# Fitting a minibinder to a YhcH/YjgK/YiaL family protein

How does a small protein grip a surface where lysines and acidic side chains crowd around a few nonpolar ones? Burying a charge costs it its water, and a partner for one charge may repel the next. That is the problem posed by this site on a YhcH/YjgK/YiaL family protein from Planctomycetota.

Target: MIVDRIENEHLYKAVSPRIAKALELLGSKDIGEKAEGKHEVETSKLYFLVQNYTTKPRSNGLFEAHKKYLDIQFVVDGEESIFVEHISKLKESKAYNEKDEAALYDQPSSFSEIRMSKGMFCILFPEDGHGPCRTMISECKVHKIVFKVAID

Starting binder: RAEELAEALSDPMLAEFVLPRADEAAEELGYTGSSSVSVTENPDGITVTYRVTQRASNGTRTRTVTITLQETRAEFAEMLETGELRDLFRERLQ

A model of the two together, with the target as the first chain:
Amino acid sequence: MIVDRIENEHLYKAVSPRIAKALELLGSKDIGEKAEGKHEVETSKLYFLVQNYTTKPRSNGLFEAHKKYLDIQFVVDGEESIFVEHISKLKESKAYNEKDEAALYDQPSSFSEIRMSKGMFCILFPEDGHGPCRTMISECKVHKIVFKVAID
Amino acid sequence: RAEELAEALSDPMLAEFVLPRADEAAEELGYTGSSSVSVTENPDGITVTYRVTQRASNGTRTRTVTITLQETRAEFAEMLETGELRDLFRERLQ
């Protein structure tokens, strides 16, 4: 798991070429103007989702993890918490499904809380089980970009 | 299982699970453009809106096809589990 501000994206360019590309796009001045929905950058290898939603309660949620893609979650506007725990410590609720590209887990009794606000990104690798979209302080509308980066 | 899934899914998670199923149906029917799913909460359930762009055969014009489904969260979760959701999008896109 990596958490930083977009101004520091240059520190992570060596992690992979696709991560470097994703972070470059997140740093562009027009990224916040992209329409809601899916945007392909490199077919099946790199795409991003533009999302708008209201944060959900901190309890009664699930954690998720991905297998073929890592997430780069970036807050364009608003605030939320992302809860994180290693999948080895999570209880599986739904097995990995290729259509969902996700496994689901019960929310554990203990986890790391990543407080996300405008201009922050979080890189979540396959072993980073996560519960995003949680209310941080109070219910809030969030404009988020989620890059899906193939790990092949 | 469907009821537990329905209660636990956030709107963006639901959209992320719906999108690949709708895209698969659209691709089978020759849609080649960009797509999106949005989720809107209502007193009686949720509205899921799928938009996909279709390019004209000559490549100079595009149009957006919009499919709107209104169901309970439990009904969407059940359709995700059974695979019926892809078939429903396929039917609606024809």

Nothing here has been made or assayed; all structures and binding effects are computed. Each step alters the incumbent, the best design so far, and is compared with it. Residues belong to the binder unless assigned to the target.

## Helix 2 and its surroundings

Step 1. Arg21 and Glu24 in helix 2 form salt bridges with target Asp100 and Lys99, respectively. What does p.Arg21Leu + p.Glu24Lys do?

Prediction: Binding is far weaker, and the binder cannot be placed reliably. Removing one complementary charge and reversing another probably spoils the match to this target loop.

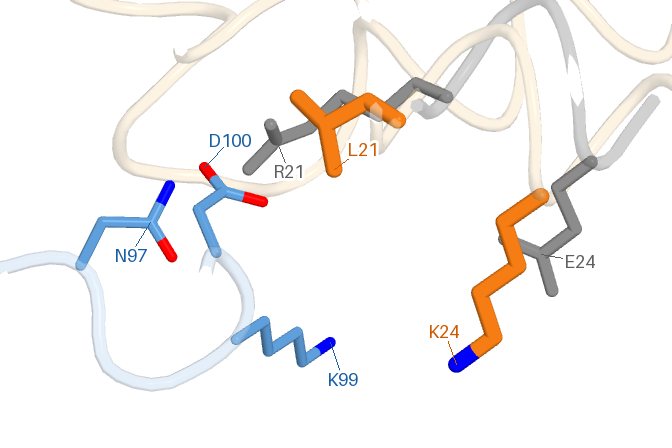
Changes p.Arg21Leu + p.Glu24Lys by target Lys99 and Asp100, with old side chains gray, new ones orange and target residues blue. Each close-up shows one of several predicted models, with close polar atoms joined by dashes; a bond that most other predictions lack is treated as absent in the text.

Step 2. Ser35 in strand 1 hydrogen-bonds to target Lys38, backbone to backbone, while Glu81 in helix 3 pairs with target Lys94. How does p.Ser35Leu + p.Glu81Leu fare?

Prediction: The calculation disfavors it. Both interactions disappear, and Glu16 loses target Leu49 and Gln51, suggesting that the binder shifts.

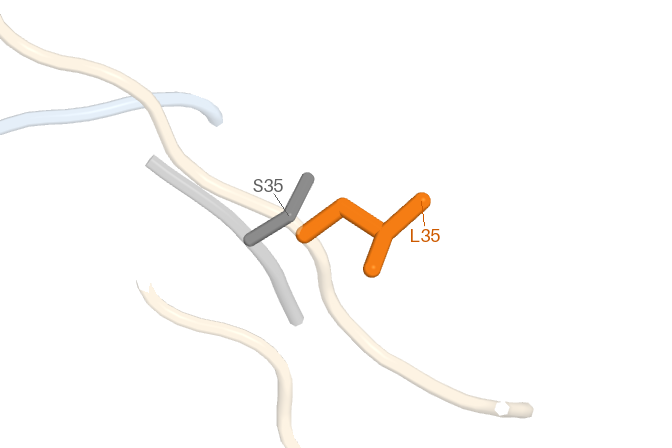
Change p.Ser35Leu, with no target residue near enough to draw.

Step 3. Ser38 in strand 1 only grazes target Glu36. What follows from p.Ser38His?

Prediction: Binding is stronger. Histidine packs against that glutamate and hydrogen-bonds to it, apparently spanning a gap too wide for serine. This design becomes the incumbent.

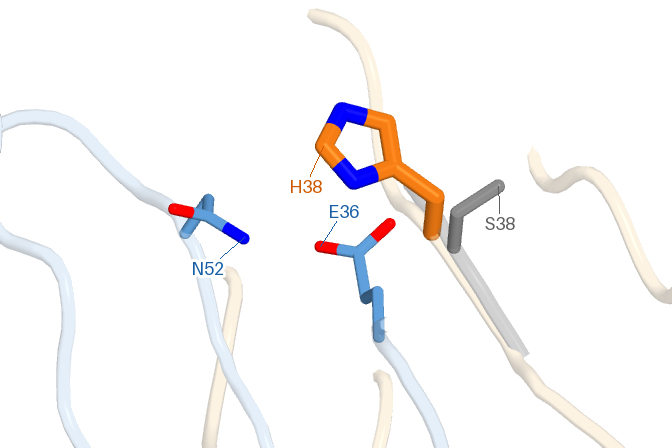
Change p.Ser38His with target Glu36 and Asn52.

Step 4. Leu5 in helix 1 brushes target Leu62 and Ser93, Ser34 in strand 1 brushes target Lys38, and Arg86 in helix 4 has no lasting contact. What about p.Leu5Gly + p.Ser34Glu + p.Arg86Asp?

Prediction: The trio comes out ahead and is kept. Gly5 and Glu34 hardly meet the target, but Asp86 pairs with target Lys99, which Glu24 releases; Ala8 also leaves target Leu62. The new charge pair is a plausible cause, though it is not isolated.

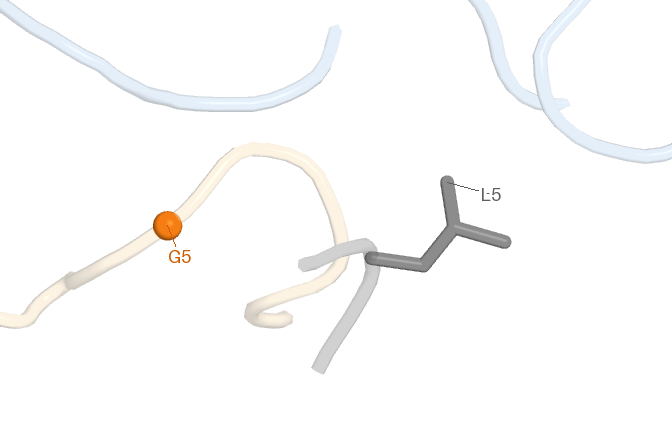
Change p.Leu5Gly, the old binder overlaid on the new pose, with no target residue near enough to draw.

## The nonpolar patch and its charged rim

Step 5. Phe17 in helix 2 rests on target Asp100, Ala102 and Leu104. Ser35 makes its backbone bond, and loop residue Glu3 has no stable partner. Where does p.Glu3Ala + p.Phe17Val + p.Ser35Ala leave us?

Prediction: Far behind. Valine reaches only target Asp100, probably being too small to cover the patch. Ala35 loses the backbone bond, as Leu35 did, so serine may help shape the strand.

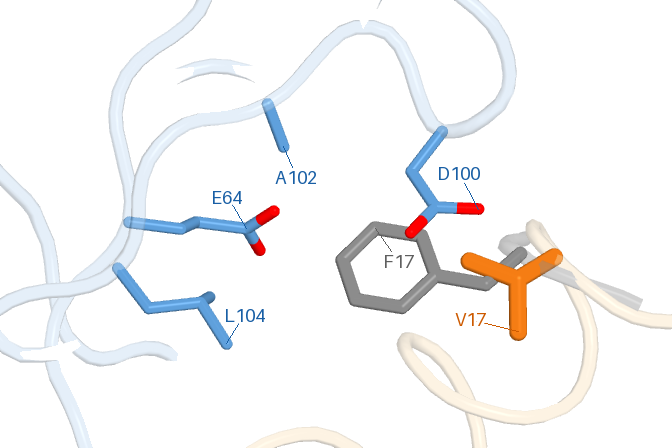
Change p.Phe17Val with target Asp100, Ala102 and Leu104.

Step 6. Arg21 lies against target Lys99 and pairs with target Asp100, while Asp86 pairs with that lysine. How does the neutral combination p.Arg21Gln + p.Asp86Ser compare?

Prediction: It is heavily disfavored. Gln21 keeps the packing, but both salt bridges go, along with Glu16's hydrogen bond to target Gln51. Polarity alone seems a poor substitute for charge.

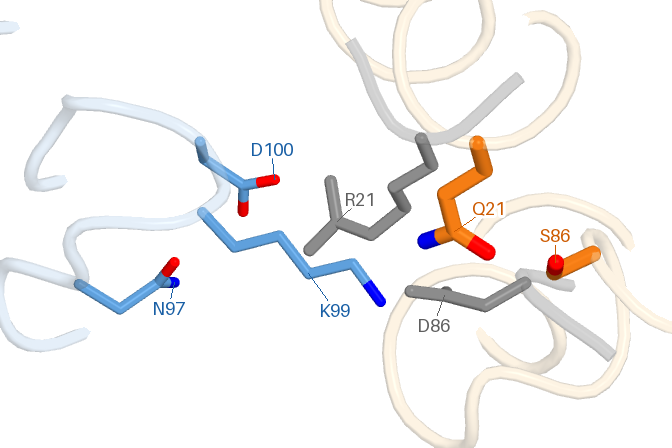
Changes p.Arg21Gln + p.Asp86Ser with target Lys99 and Asp100.

Step 7. In helix 2, Glu16 touches target Leu49 and Gln51 and pairs with target Lys148, close to the like-charged target Glu64. Leu19 leans on target Lys38, and Arg21 holds its bridge. What happens with p.Glu16Asp + p.Leu19Phe + p.Arg21Asn?

Prediction: A much weaker binder is expected, with no trustworthy pose. Shorter reach, added bulk or lost charge could each be responsible.

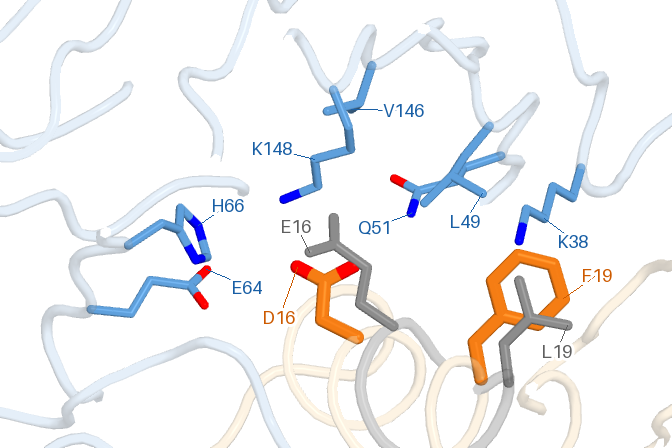
Changes p.Glu16Asp + p.Leu19Phe with target Lys38, Leu49, Gln51 and Lys148.

Step 8. Met13 in helix 2 sits against target Leu62 and Glu64, and Glu81 now only skims target Lys94. What is the effect of p.Met13Phe + p.Glu81Asp?

Prediction: Binding is much weaker. Phe13 trades both of methionine's contacts for target Leu104, while Asp81 stays marginal. The rigid ring may not fit where a flexible chain does.

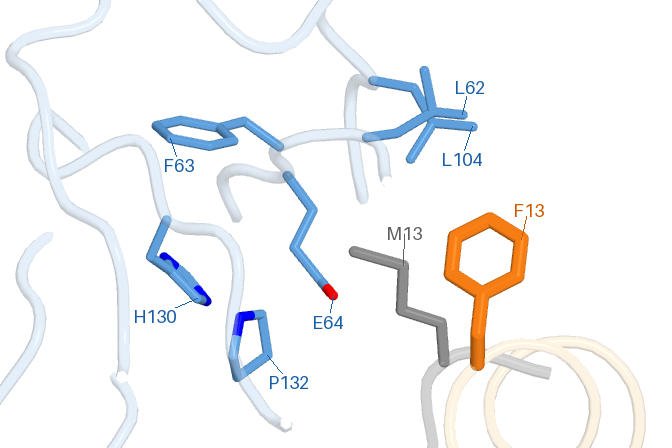
Change p.Met13Phe with target Leu62, Glu64 and Leu104.

Step 9. Glu41 in strand 1 pairs with target Lys56, as Arg21 does with target Asp100. How does p.Arg21Leu + p.Glu41Met perform?

Prediction: It falls far behind, without a dependable binding position. Neither nonpolar replacement can form a salt bridge, which may explain the loss.

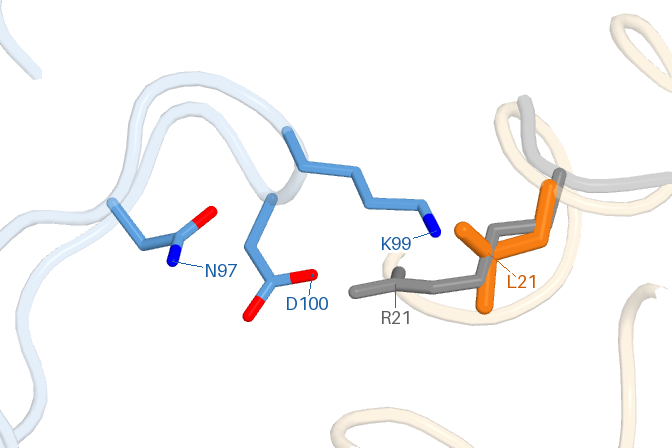
Change p.Arg21Leu with target Lys99 and Asp100.

Step 10. Phe17 covers target Ala102 and Leu104, and Leu19 meets target Lys38. What comes of p.Phe17Lys + p.Leu19Val?

Prediction: The calculation strongly disfavors it and finds no convincing arrangement. Lysine probably suits the nonpolar patch poorly, even with target Asp100 nearby, and valine offers less reach than leucine.

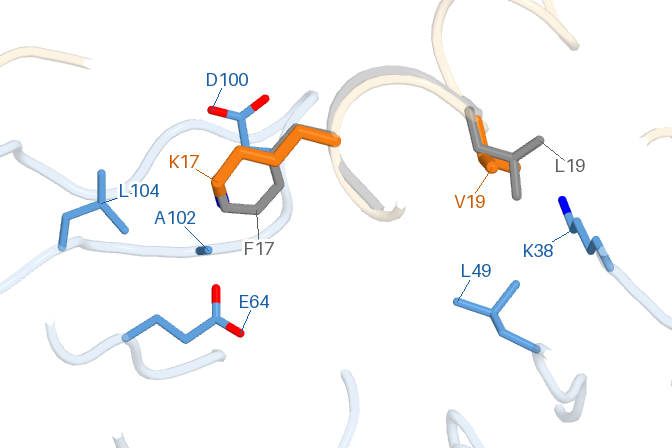
Changes p.Phe17Lys + p.Leu19Val with target Lys38, Asp100, Ala102 and Leu104.

Step 11. Glu3 remains unengaged, while Arg21 and Glu41 pair with target Asp100 and Lys56. What does p.Glu3Ala + p.Arg21Asn + p.Glu41Asp give?

Prediction: Far weaker binding. Ala3 stays unengaged, Asp41 keeps its bridge, Asn21 hydrogen-bonds to target Lys99, and Glu24 regains that lysine. The missing bridge to target Asp100 is therefore the leading suspect.

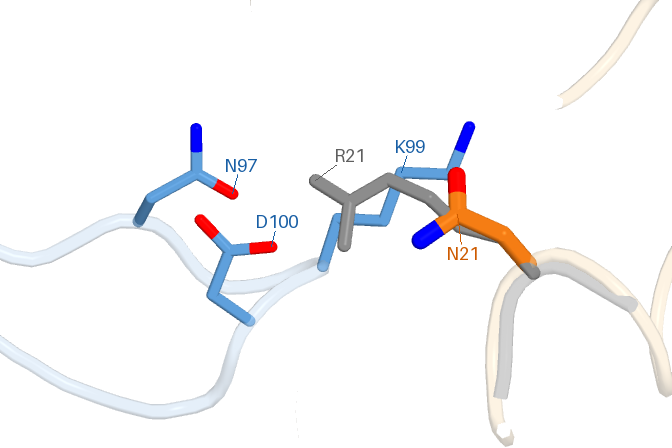
Change p.Arg21Asn with target Lys99 and Asp100.

Step 12. Met13 touches target Leu62 and Glu64, Pro20 in helix 2 grazes target Lys99, and Phe76 in helix 3 has no steady contact. How about p.Met13Glu + p.Pro20Asn + p.Phe76Leu?

Prediction: This is expected to be a stronger binder, and it becomes the incumbent. Glu13 packs against target Pro132 and Glu64, despite sharing the latter's charge. Asn20 hydrogen-bonds to the backbone of target Asp100, and Leu76 stays clear. Ala8 regains target Leu62, though Glu16 loses target Gln51 and Phe17 loses target Leu104. These mixed contacts leave the gain unexplained.

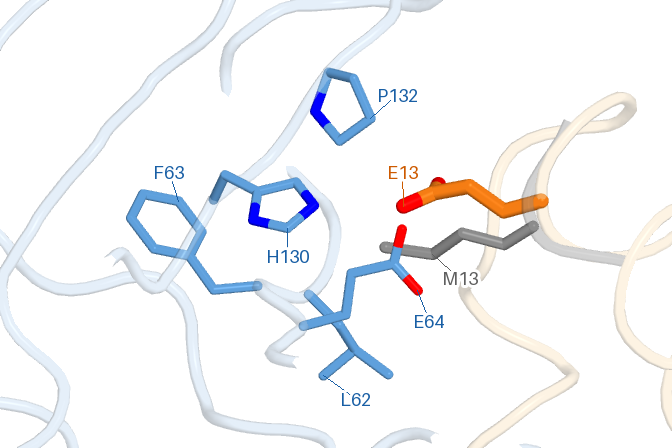
Change p.Met13Glu with target Leu62, Glu64 and Pro132.

## The binder's sheet

Step 13. Gln54 in strand 2 has no persistent target contact. Does p.Gln54Arg matter?

Prediction: Binding is essentially unchanged, so the incumbent stays. Arginine finds no partner either, which probably explains the tie.

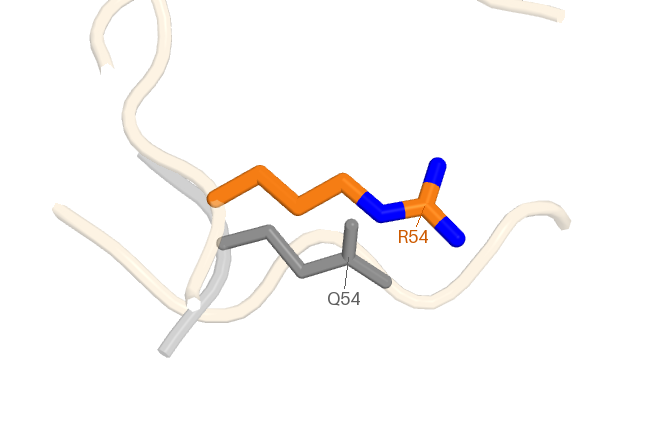
Change p.Gln54Arg, with no target residue near enough to draw.

Step 14. Glu34 skims target Lys38 and His39, and Thr68 in strand 3 is unengaged. What results from p.Glu34Arg + p.Thr68Glu?

Prediction: The pair is favored and carried forward. Arg34 packs on both of those target residues and hydrogen-bonds to the backbone of target Glu36, while Ser10 gains target Lys56. Glu68 finds no partner, making arginine's long, hydrogen-donating side chain the likelier contributor.

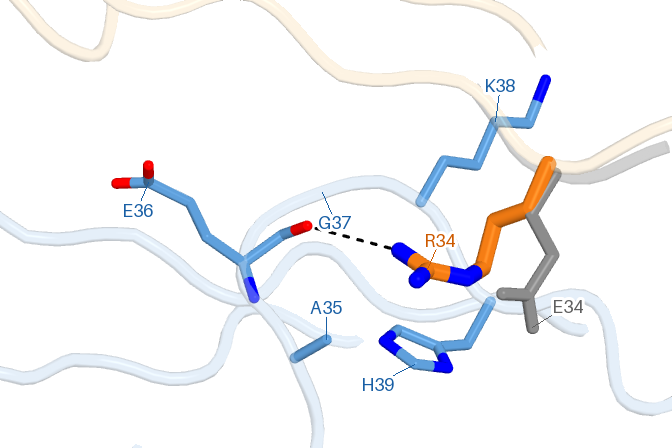
Change p.Glu34Arg with target Glu36, Lys38 and His39.

Step 15. Asn20 now only brushes target Lys99 and Asp100, while Arg34 and His38 both bond to target Glu36. How does p.Asn20Ala + p.Arg34Ser + p.His38Ser fare?

Prediction: It comes out behind, although Glu16 recovers target Gln51. Ala20 remains marginal, and the serines seem too short to reach target Glu36, consistent with step 3.

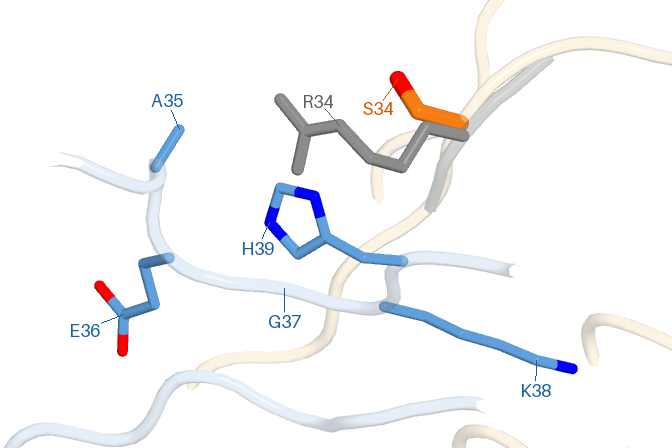
Change p.Arg34Ser with target Glu36, Lys38 and His39.

## The whole interface

The best design is that of step 14, which retains the changes from steps 3, 4 and 12. Its predicted binding is far stronger than the starting binder's, and its interface is modelled with confidence.

Final binder: RAEEGAEALSDPELAEFVLNRADEAAEELGYTGRSSVHVTENPDGITVTYRVTQRASNGTRTRTVTIELQETRAELAEMLETGELDDLFRERLQ

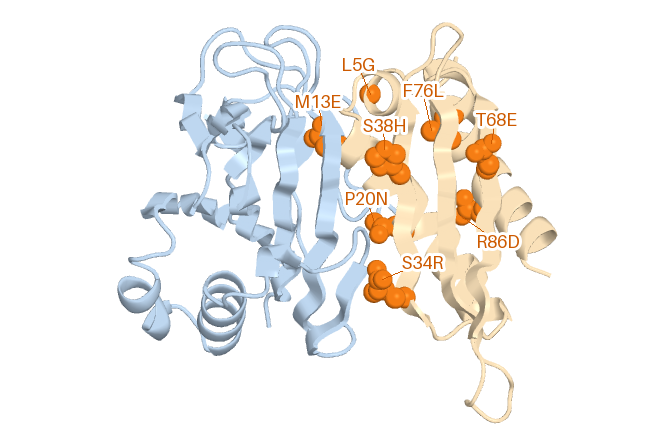
The final complex, target pale blue and binder pale orange, with side chains that differ from the start as orange spheres.

So what does this target want? In helix 2, the predictions favor aromatic Phe17 over target Ala102 and Leu104, and positive Arg21 opposite target Asp100. They favor acids facing the lysines: Glu16, Asp23, Glu81 and Asp86 meet target Lys148, Lys38, Lys94 and Lys99, respectively. Leu19 adds nonpolar packing on target Lys38.

Along strand 1, they favor Ser35 for backbone pairing, flanked by Arg34 and His38, hydrogen-bond donors that reach target Glu36. Only histidine's benefit is shown by a lone change.

The predictions argue against neutral residues at 21, small or charged ones at 17, a bulky ring at 13, and alanine or leucine at 35, though each is tried only alongside other changes.